One residue stands out at this site: a phenylalanine, held on a loop of the target, offering a greasy aromatic surface close to an aspartate and a histidine on a neighbouring helix. The target is 2-amino-4-hydroxy-6-hydroxymethyldihydropteridine pyrophosphokinase from Dysgonomonas, an enzyme of folate biosynthesis, and the binder is a 79-residue helical minibinder. Structures and outcomes alike were computed, not measured: each verdict on binding rests on a predicted score for the interface.

Target sequence: MKTYLVSLGSNENRTENMVRCRQLLELCFQSIDYSDMLETEPVGEGFKGLFYNQLAVVYSDFELKDIKHSLKEIEKQLGRTPMDKSKGIVIIDLDVLAVDEKIVKSVDFTRPYISCLLSTLRVSQHLSFYEEYVNACVGVKKNIYL

Starting binder: GEEELDREIRRAIRAAMARMLARAGPEERERVFSLFVIAALRLAQGSRSRAFREAILALFERPDGTPEEIEEIFRRFPQ

Predicted complex (target, then binder):
Amino acid sequence: MKTYLVSLGSNENRTENMVRCRQLLELCFQSIDYSDMLETEPVGEGFKGLFYNQLAVVYSDFELKDIKHSLKEIEKQLGRTPMDKSKGIVIIDLDVLAVDEKIVKSVDFTRPYISCLLSTLRVSQHLSFYEEYVNACVGVKKNIYL
Amino acid sequence: GEEELDREIRRAIRAAMARMLARAGPEERERVFSLFVIAALRLAQGSRSRAFREAILALFERPDGTPEEIEEIFRRFPQ
Repeated sequence: MKTYLVSLGSNENRTENMVRCRQLLELCFQSIDYSDMLETEPVGEGFKGLFYNQLAVVYSDFELKDIKHSLKEIEKQLGRTPMDKSKGIVIIDLDVLAVDEKIVKSVDFTRPYISCLLSTLRVSQHLSFYEEYVNACVGVKKNIYL
Repeated sequence: GEEELDREIRRAIRAAMARMLARAGPEERERVFSLFVIAALRLAQGSRSRAFREAILALFERPDGTPEEIEEIFRRFPQ
């Protein structure tokens, strides 16, 4: 069984799209732990609004490529199109950040909201490199997000 | 209640997906995942077609159900 750290993000119909996304994830995968959901400012230019961001830990025997394909299909079925980017819209964005304890999206991991979301994860497994990020984020969370 | 029914549907989807993936060749795996995401979405939306819901869940209970049969149900009940 492998552990997949997945990021969820939306800046359009955010509450509804995050709920629908979690429902599909739970229909497809038996075991998922979630972080809190955080309102964040967009990273980069051209986005039309504030995001909701959340992390999910998906526990699965499926390989990374199968997980990625399932996430891509969820994005498609929730209405993501190639034209969304030119409009500054993110209906839903799903991405794998880590597999077990290996980070596969290092740039995303340096963003402040990822560290803060990690600190709110309730997981049954030891995630030692996430603990280092959680410890660093504790001071920031007290000053910025609560 | 409602939550118990949702759990039963989730178990049926996952069990059928596991069986079909176990028989799938490497090139079929992506199609199987896509078919199950689509079926999951339609079941979650509370499809107006009771016949669709009954057909897809009956298929998922069969040990020998196939991805082609899922596609046939989608054709028979286009939404």

That phenylalanine is Phe62 of the target. The helix beside it presents Asp66, His69, Ser70, Glu73, Ile74 and Gln77, while a second helix and the loop after it supply Gln23, Leu24, Glu26, Leu27, Cys28, Phe29 and Gln30. The binder met this surface with two helices. On its helix 1, Met17 and Leu21 packed against Phe62, Ile13 against Leu27, and Arg14 reached the stretch from Glu26 to Gln30. On its helix 2, Arg29 formed a salt bridge with Asp66, Phe33 packed on Phe62, Asp66 and His69, and Ser34 hydrogen-bonded to His69 and Glu73. Further along that helix, Val37, Ile38, Ala40 and Leu41 made mostly nonpolar contacts.

The first candidate carried p.Arg14Thr + p.Val37Asn, one edit on each binder helix. Arg14 had hydrogen-bonded to the backbone of Glu26 and packed on Cys28, Phe29 and Gln30; Val37 had packed on Glu73, Ile74 and Gln77. The pair was predicted to impair binding severely, and the parent stayed as it was. Neither new side chain could be placed with confidence. Threonine is much shorter than arginine, and asparagine is polar where valine was greasy, so either may have contributed; the pair cannot say which.

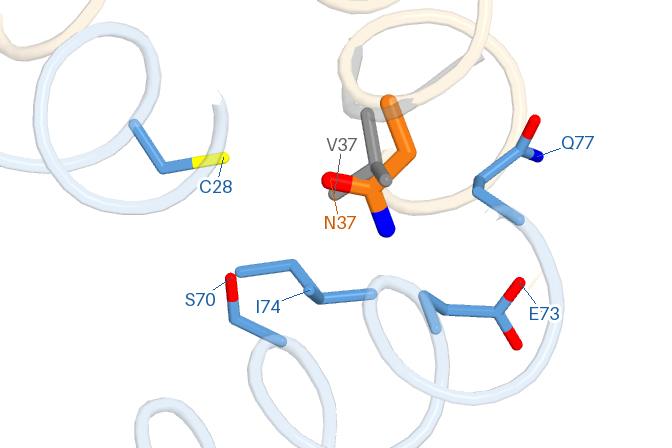
Close-up of p.Val37Asn, with the old side chain in gray, the new one in orange and the target's Cys28, Ser70, Glu73, Ile74 and Gln77 in blue. Dashes in these pictures mark polar contacts in a single prediction; the text counts only contacts that most of the models share.

Next came p.Leu41His, on binder helix 2, where Leu41 had packed on the target's Leu24 and Gln77. The modelled interface improved greatly, and this candidate became the parent. His41 kept both packing contacts and added a hydrogen bond to Gln77, while Val37 also came to pack on Ser70. The likely reason is that histidine can pack beside a leucine and still satisfy a polar glutamine, which leucine cannot.

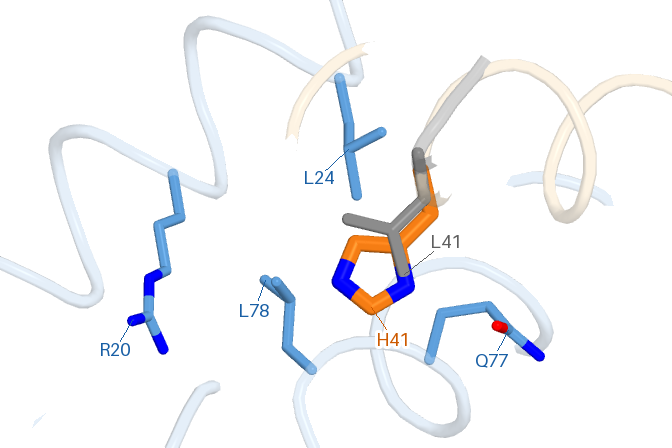
Close-up of p.Leu41His beside the target's Arg20, Leu24, Gln77 and Leu78.

The following edit was p.Ile38Leu, one helical turn before position 41. Ile38 had packed on the target's Gln77. Despite the modest chemistry of the swap, it was predicted to be highly damaging, and the parent was kept. Leu38 made only a marginal contact with Gln77, and His41 lost its hydrogen bond to the same residue. Since both side chains are greasy and equal in size, the difference presumably lies in shape, though the contacts hardly account for so large a drop.

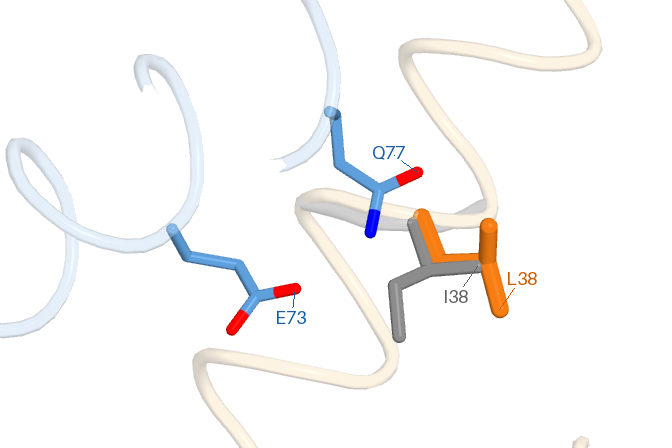
Close-up of p.Ile38Leu beside the target's Glu73 and Gln77.

Another candidate tested p.Glu30Leu, near the start of binder helix 2. Glu30 had packed on the target's His69 and hydrogen-bonded to it through its own backbone. The modelled interface deteriorated, so the parent was unchanged. Leu30 kept both contacts, and the only recorded loss was elsewhere, where Met17 no longer packed on Cys28. The contacts therefore explain little; one inference is that a greasy side chain suits this polar neighbourhood less well than a charged one.

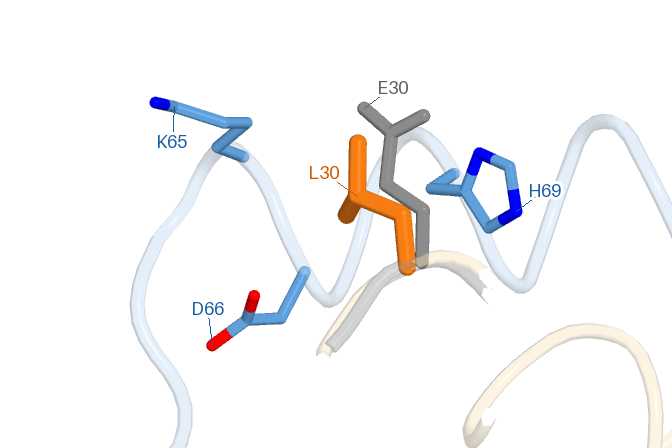
Close-up of p.Glu30Leu beside the target's Lys65, Asp66 and His69.

With p.Arg14His, the run returned to helix 1 and to the arginine that had hydrogen-bonded to the backbone of Glu26 and packed on Cys28, Phe29 and Gln30. This edit was predicted to be advantageous, and it was carried forward alongside His41. His14 hydrogen-bonded to the backbone of both Glu26 and Leu27 and packed on Phe29 and Gln30. Its own packing on Cys28 was gone, but Val37 now touched that cysteine. A smaller, aromatic side chain that can still hydrogen-bond probably fits this mixed patch better than a long charged one.

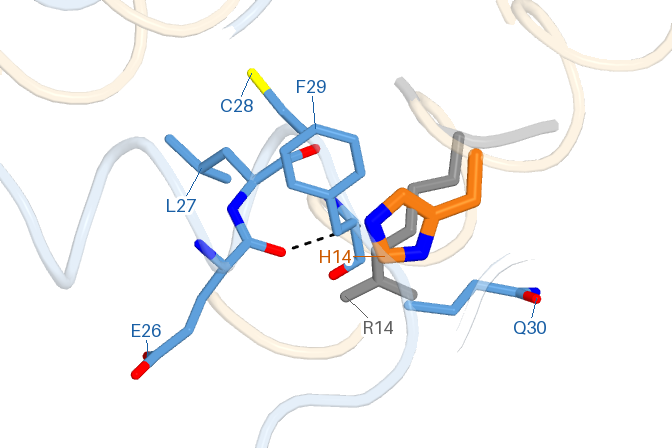
Close-up of p.Arg14His beside the target's Glu26, Leu27, Cys28, Phe29 and Gln30.

The same position then received p.His14Phe, replacing the histidine that bonded to the backbone of Glu26 and Leu27 and packed on Phe29 and Gln30. It was predicted to impair binding, and His14 remained in the parent. Phe14 packed only on Gln30. Phenylalanine keeps the aromatic ring but has no polar group in its side chain, so the loss of hydrogen bonding is the likely cost.

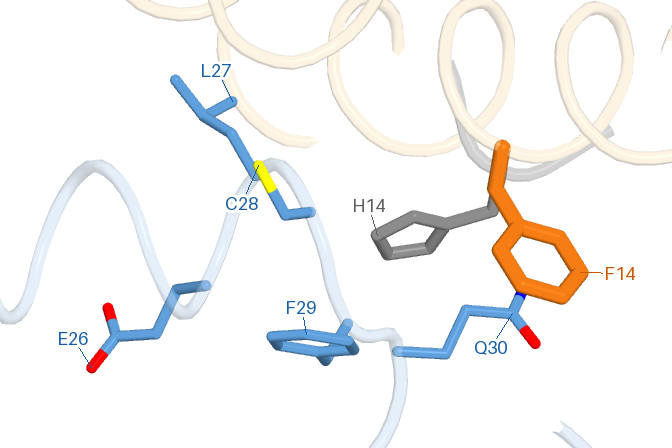
Close-up of p.His14Phe beside the target's Glu26, Leu27, Cys28, Phe29 and Gln30.

Two edits came together in p.Ile13Tyr + p.Ala44Val. Ile13, on helix 1, had packed on the target's Leu27; Ala44, near the end of helix 2, had made only a faint contact with that same leucine. The modelled interface improved, and both edits entered the parent. Tyr13 packed on Leu27 and Cys28, and Val44 on Gln23 and Leu24. Nearby, His14 now packed on Cys28 and Leu43 on Leu27, while Arg10 lost its packing on Glu26 and Val37 its packing on Cys28. Larger side chains probably covered more of this greasy surface, but the gain cannot be divided between the two.

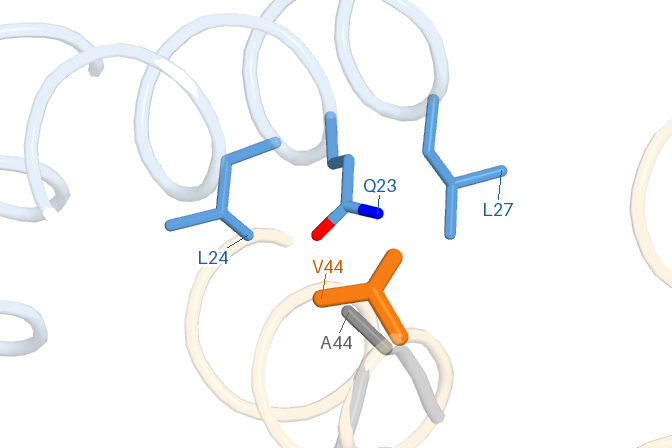
Close-up of p.Ala44Val beside the target's Gln23, Leu24 and Leu27.

The edit p.Phe33Asn fell in the middle of helix 2, where Phe33 in the current parent packed on the target's Phe62 and Asp66. It was predicted to be tolerated, with no real change in binding, and the parent stood. Asn33 gave up Phe62 but hydrogen-bonded to the backbone of Asp66 and to Ser70, and packed on His69 and Ser70. Arg10 also picked up contacts with Gln30, including a hydrogen bond to its backbone, and Val44 packed on Leu27. New polar contacts may have offset the lost aromatic one.

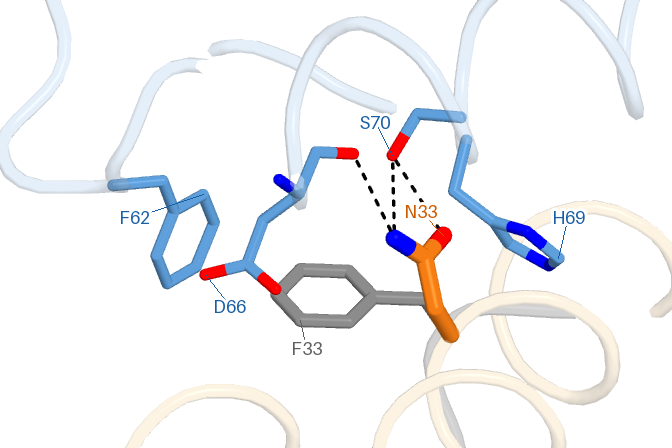
Close-up of p.Phe33Asn beside the target's Phe62, Asp66, His69 and Ser70.

A double candidate, p.Glu30Arg + p.Phe33Leu, changed two helix 2 neighbours at once: Glu30, on His69, and Phe33, on Phe62 and Asp66. Predicted binding was essentially level with the parent, which was retained. Arg30 kept the packing and the backbone hydrogen bond to His69, and Leu33 packed on Phe62, Asp66 and His69. Leucine is smaller than phenylalanine but still greasy, which may be why the contact with Phe62 survived; opposing effects from the two edits cannot be excluded.

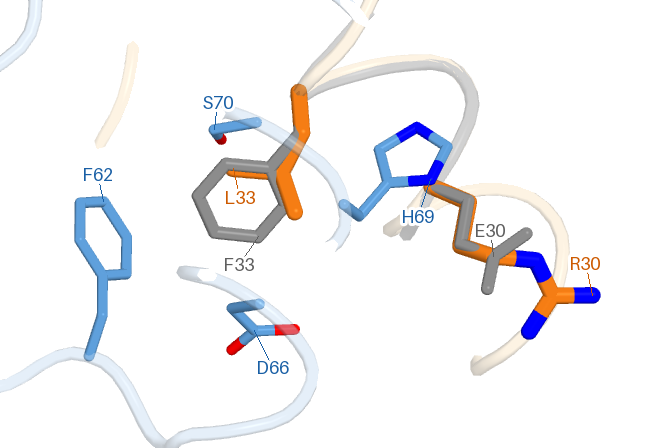
Close-up of p.Phe33Leu and p.Glu30Arg beside the target's Phe62, Asp66, His69 and Ser70.

On helix 1, p.Met17Val shortened a side chain that packed on the target's Phe62. The edit was predicted to be tolerated, giving no reason to replace the parent. Val17 still packed on Phe62. Elsewhere, Arg10 gained a hydrogen bond to the backbone of Gln30, and Val44 exchanged Leu24 for Leu27. A nonpolar side chain of either size seems to serve against this phenylalanine.

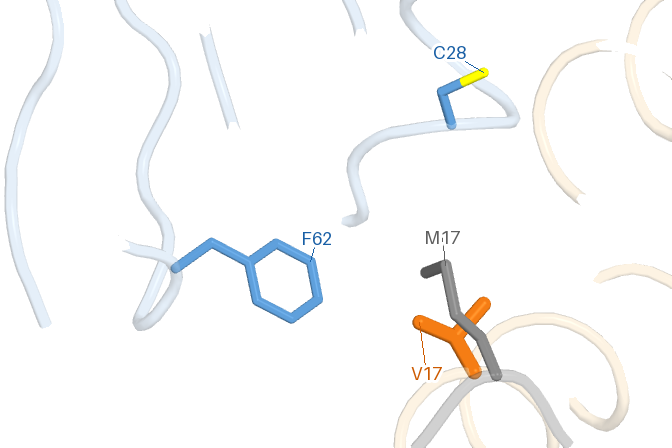
Close-up of p.Met17Val beside the target's Cys28 and Phe62.

Position 38 came up again with p.Ile38Val, trimming the isoleucine that packed on the target's Gln77. The prediction barely moved, and Ile38 was kept. Val38 held the same contact with Gln77. Valine resembles isoleucine in shape as well as polarity, differing mainly by being slightly smaller, which probably explains the quiet result.

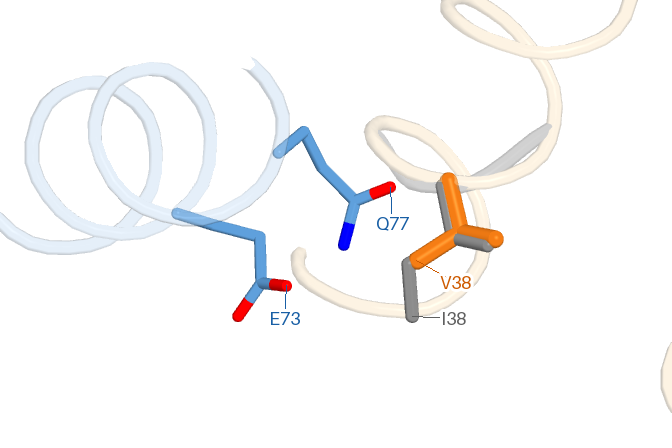
Close-up of p.Ile38Val beside the target's Glu73 and Gln77.

The edit p.Arg10Lys exchanged one positive side chain for another near the start of helix 1, where Arg10 packed on the target's Leu27. It too was predicted to be tolerated, and the parent carried on unaltered. Lys10 packed on Leu27 just as arginine had, and Val44 also reached that leucine. With charge preserved and length similar, little change would be expected.

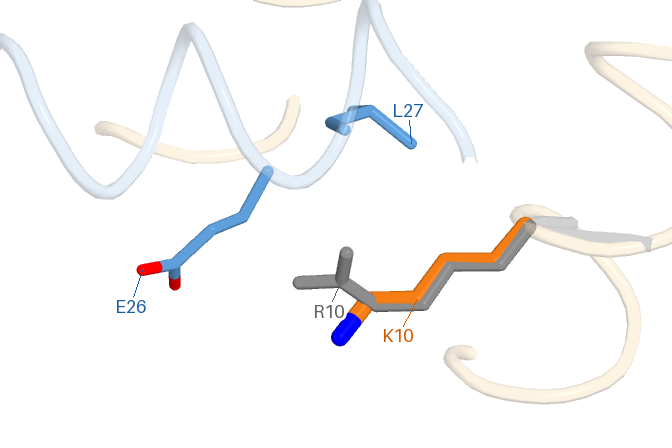
Close-up of p.Arg10Lys beside the target's Glu26 and Leu27.

Helix 2 was edited at two separate points in p.Arg29Ser + p.Ala40Phe. Arg29 had formed the salt bridge with the target's Asp66, and the small Ala40 had packed on Leu27. The modelled interface deteriorated drastically, and the parent was kept. Neither Ser29 nor Phe40 had a pose that could be trusted. Serine has no charge to pair with Asp66, and phenylalanine is far bulkier than alanine; each is a plausible cause, and the two were never separated.

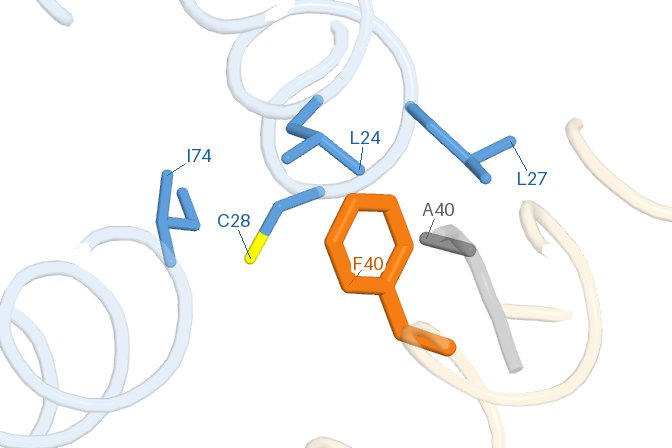
Close-up of p.Ala40Phe beside the target's Leu24, Leu27, Cys28 and Ile74.

In p.Glu30Asp + p.Ser47Pro, the first edit shortened the acid at His69, and the second altered a binder loop residue with no steady contact to the target. The pair was predicted to be tolerated, and the parent remained in place. Asp30 kept the packing and backbone hydrogen bond to His69, although it placed a negative charge near the target's Asp66. Pro47 still touched nothing consistently. Small gains appeared elsewhere: His41 hydrogen-bonded to the backbone of Gln77, Gln45 to that of Arg20, and Val44 packed on Leu27. Retaining both the acid and its main contacts probably limited any effect.

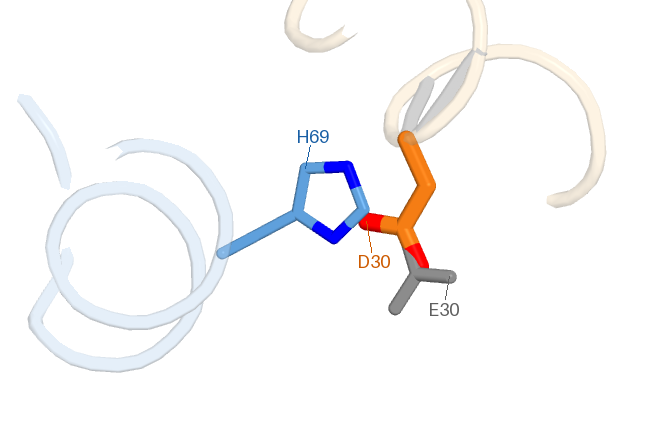
Close-up of p.Glu30Asp beside the target's His69.

The next pair, p.His14Ser + p.Phe33Tyr, touched both helices. His14 hydrogen-bonded to the backbone of Leu27 and packed on Cys28, Phe29 and Gln30, while Phe33 packed on Phe62 and Asp66. Binding was predicted to be impaired severely, so neither edit was carried forward. Ser14 retained only a hydrogen bond to Gln30. Tyr33 hydrogen-bonded to Asp66 and packed on it and His69, but no longer on Phe62. Around them, Ser34 lost its hydrogen bond to His69, and Arg29 came close to the like-charged Lys65. Serine is probably too small to replace histidine's packing, though the share owed to tyrosine is unknown.

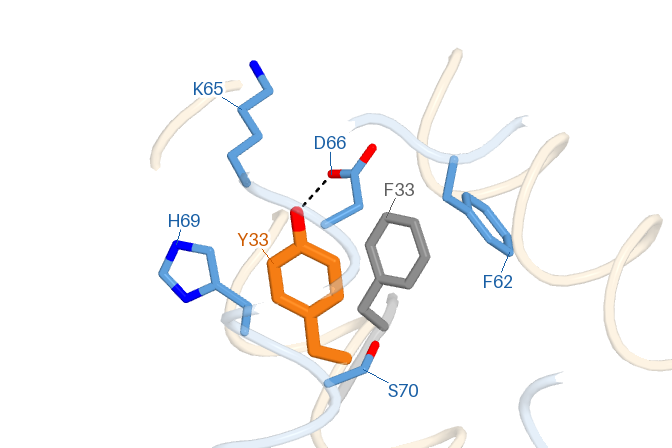
Close-up of p.Phe33Tyr beside the target's Phe62, Lys65, Asp66, His69 and Ser70.

Another helix 2 pair was p.Phe33Leu + p.Leu43Lys. Phe33 packed on the target's Phe62 and Asp66, and Leu43 on Leu27. The candidate was predicted to impair binding, and the parent held. Leu33 packed on Asp66 and His69 but not Phe62, while Lys43 had little left of the contact with Leu27. His41 did gain a hydrogen bond to the backbone of Gln77. Because p.Phe33Leu had been tolerated alongside p.Glu30Arg, suspicion falls on the charged lysine facing a greasy leucine, without proof.

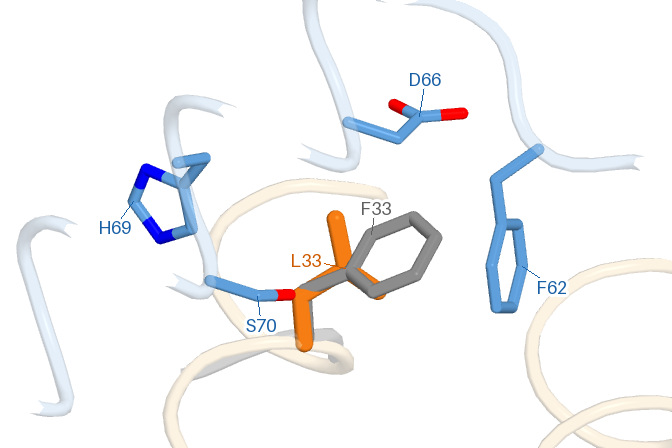
Close-up of p.Phe33Leu beside the target's Phe62, Asp66, His69 and Ser70.

The candidate p.His41Leu restored the starting residue at position 41, where His41 packed on the target's Leu24 and Gln77 and hydrogen-bonded to Gln77. The modelled interface deteriorated, and His41 stayed. Leu41 kept the packing on both residues but not the hydrogen bond. This mirrors the earlier leucine-to-histidine edit and supports the inference that the polar contact matters here.

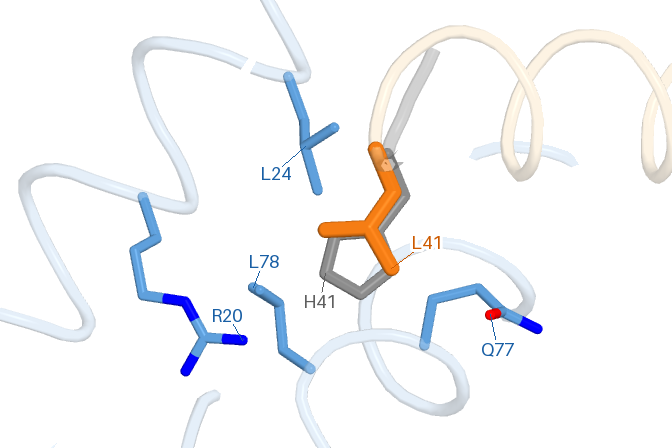
Close-up of p.His41Leu beside the target's Arg20, Leu24, Gln77 and Leu78.

Finally, p.Ile38Gln put a polar side chain where Ile38 packed on the target's Gln77. It was predicted to be tolerated, with no meaningful change, and the parent was left as it stood. Gln38 still packed on Gln77 and added a hydrogen bond to Glu73. That polar contact may have compensated for the greasy surface given up.

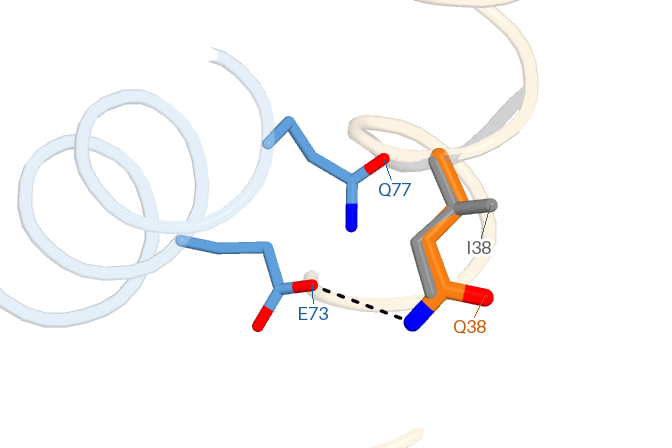
Close-up of p.Ile38Gln beside the target's Glu73 and Gln77.

The best design overall was therefore the parent formed by p.Leu41His, p.Arg14His and p.Ile13Tyr + p.Ala44Val. Its binding is predicted to be far better than that of the starting binder, and its modelled interface is confident.

Final design: GEEELDREIRRAYHAAMARMLARAGPEERERVFSLFVIAAHRLVQGSRSRAFREAILALFERPDGTPEEIEEIFRRFPQ

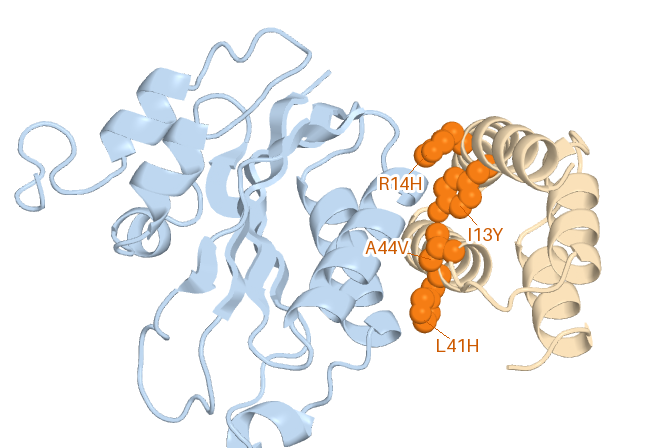
The whole final complex, with the target in pale blue, the binder in pale orange and the side chains that differ from the start as orange spheres.

Taken together, the predictions favor a binder that matches this target's mixture of greasy and polar surface. Position 41 is the clearest case: histidine, which packs on Leu24 and Gln77 and hydrogen-bonds to Gln77, was preferred over leucine in both directions. Position 14 also favors histidine, which combines packing around Cys28, Phe29 and Gln30 with a hydrogen bond to the target backbone. Arginine was less favorable there and phenylalanine lost the polar contact, while threonine and serine appeared only in damaging pairs.

Around Leu24, Leu27 and Cys28, the predictions favor nonpolar or aromatic cover, with tyrosine at 13 and valine at 44, although those two were tested only together. Leucine at 43 looks worth keeping, and lysine there is suspect. Against Phe62, position 17 accepts methionine or valine. Position 33 is more forgiving than its central place suggests: asparagine was tolerated alone and leucine in one of two pairs, while tyrosine remains unresolved.

Arginine at 29 is a sensible choice opposite Asp66, and a small residue at 40 is prudent, but their replacements failed together, so neither requirement is proven. Valine at 37 likewise deserves caution, not certainty. Position 30 is better kept charged than made leucine, position 10 accepts either arginine or lysine, and position 38 accepts isoleucine, valine or glutamine but not leucine. Above all, the predictions advise against giving up a hydrogen bond for grease alone at positions 14 and 41.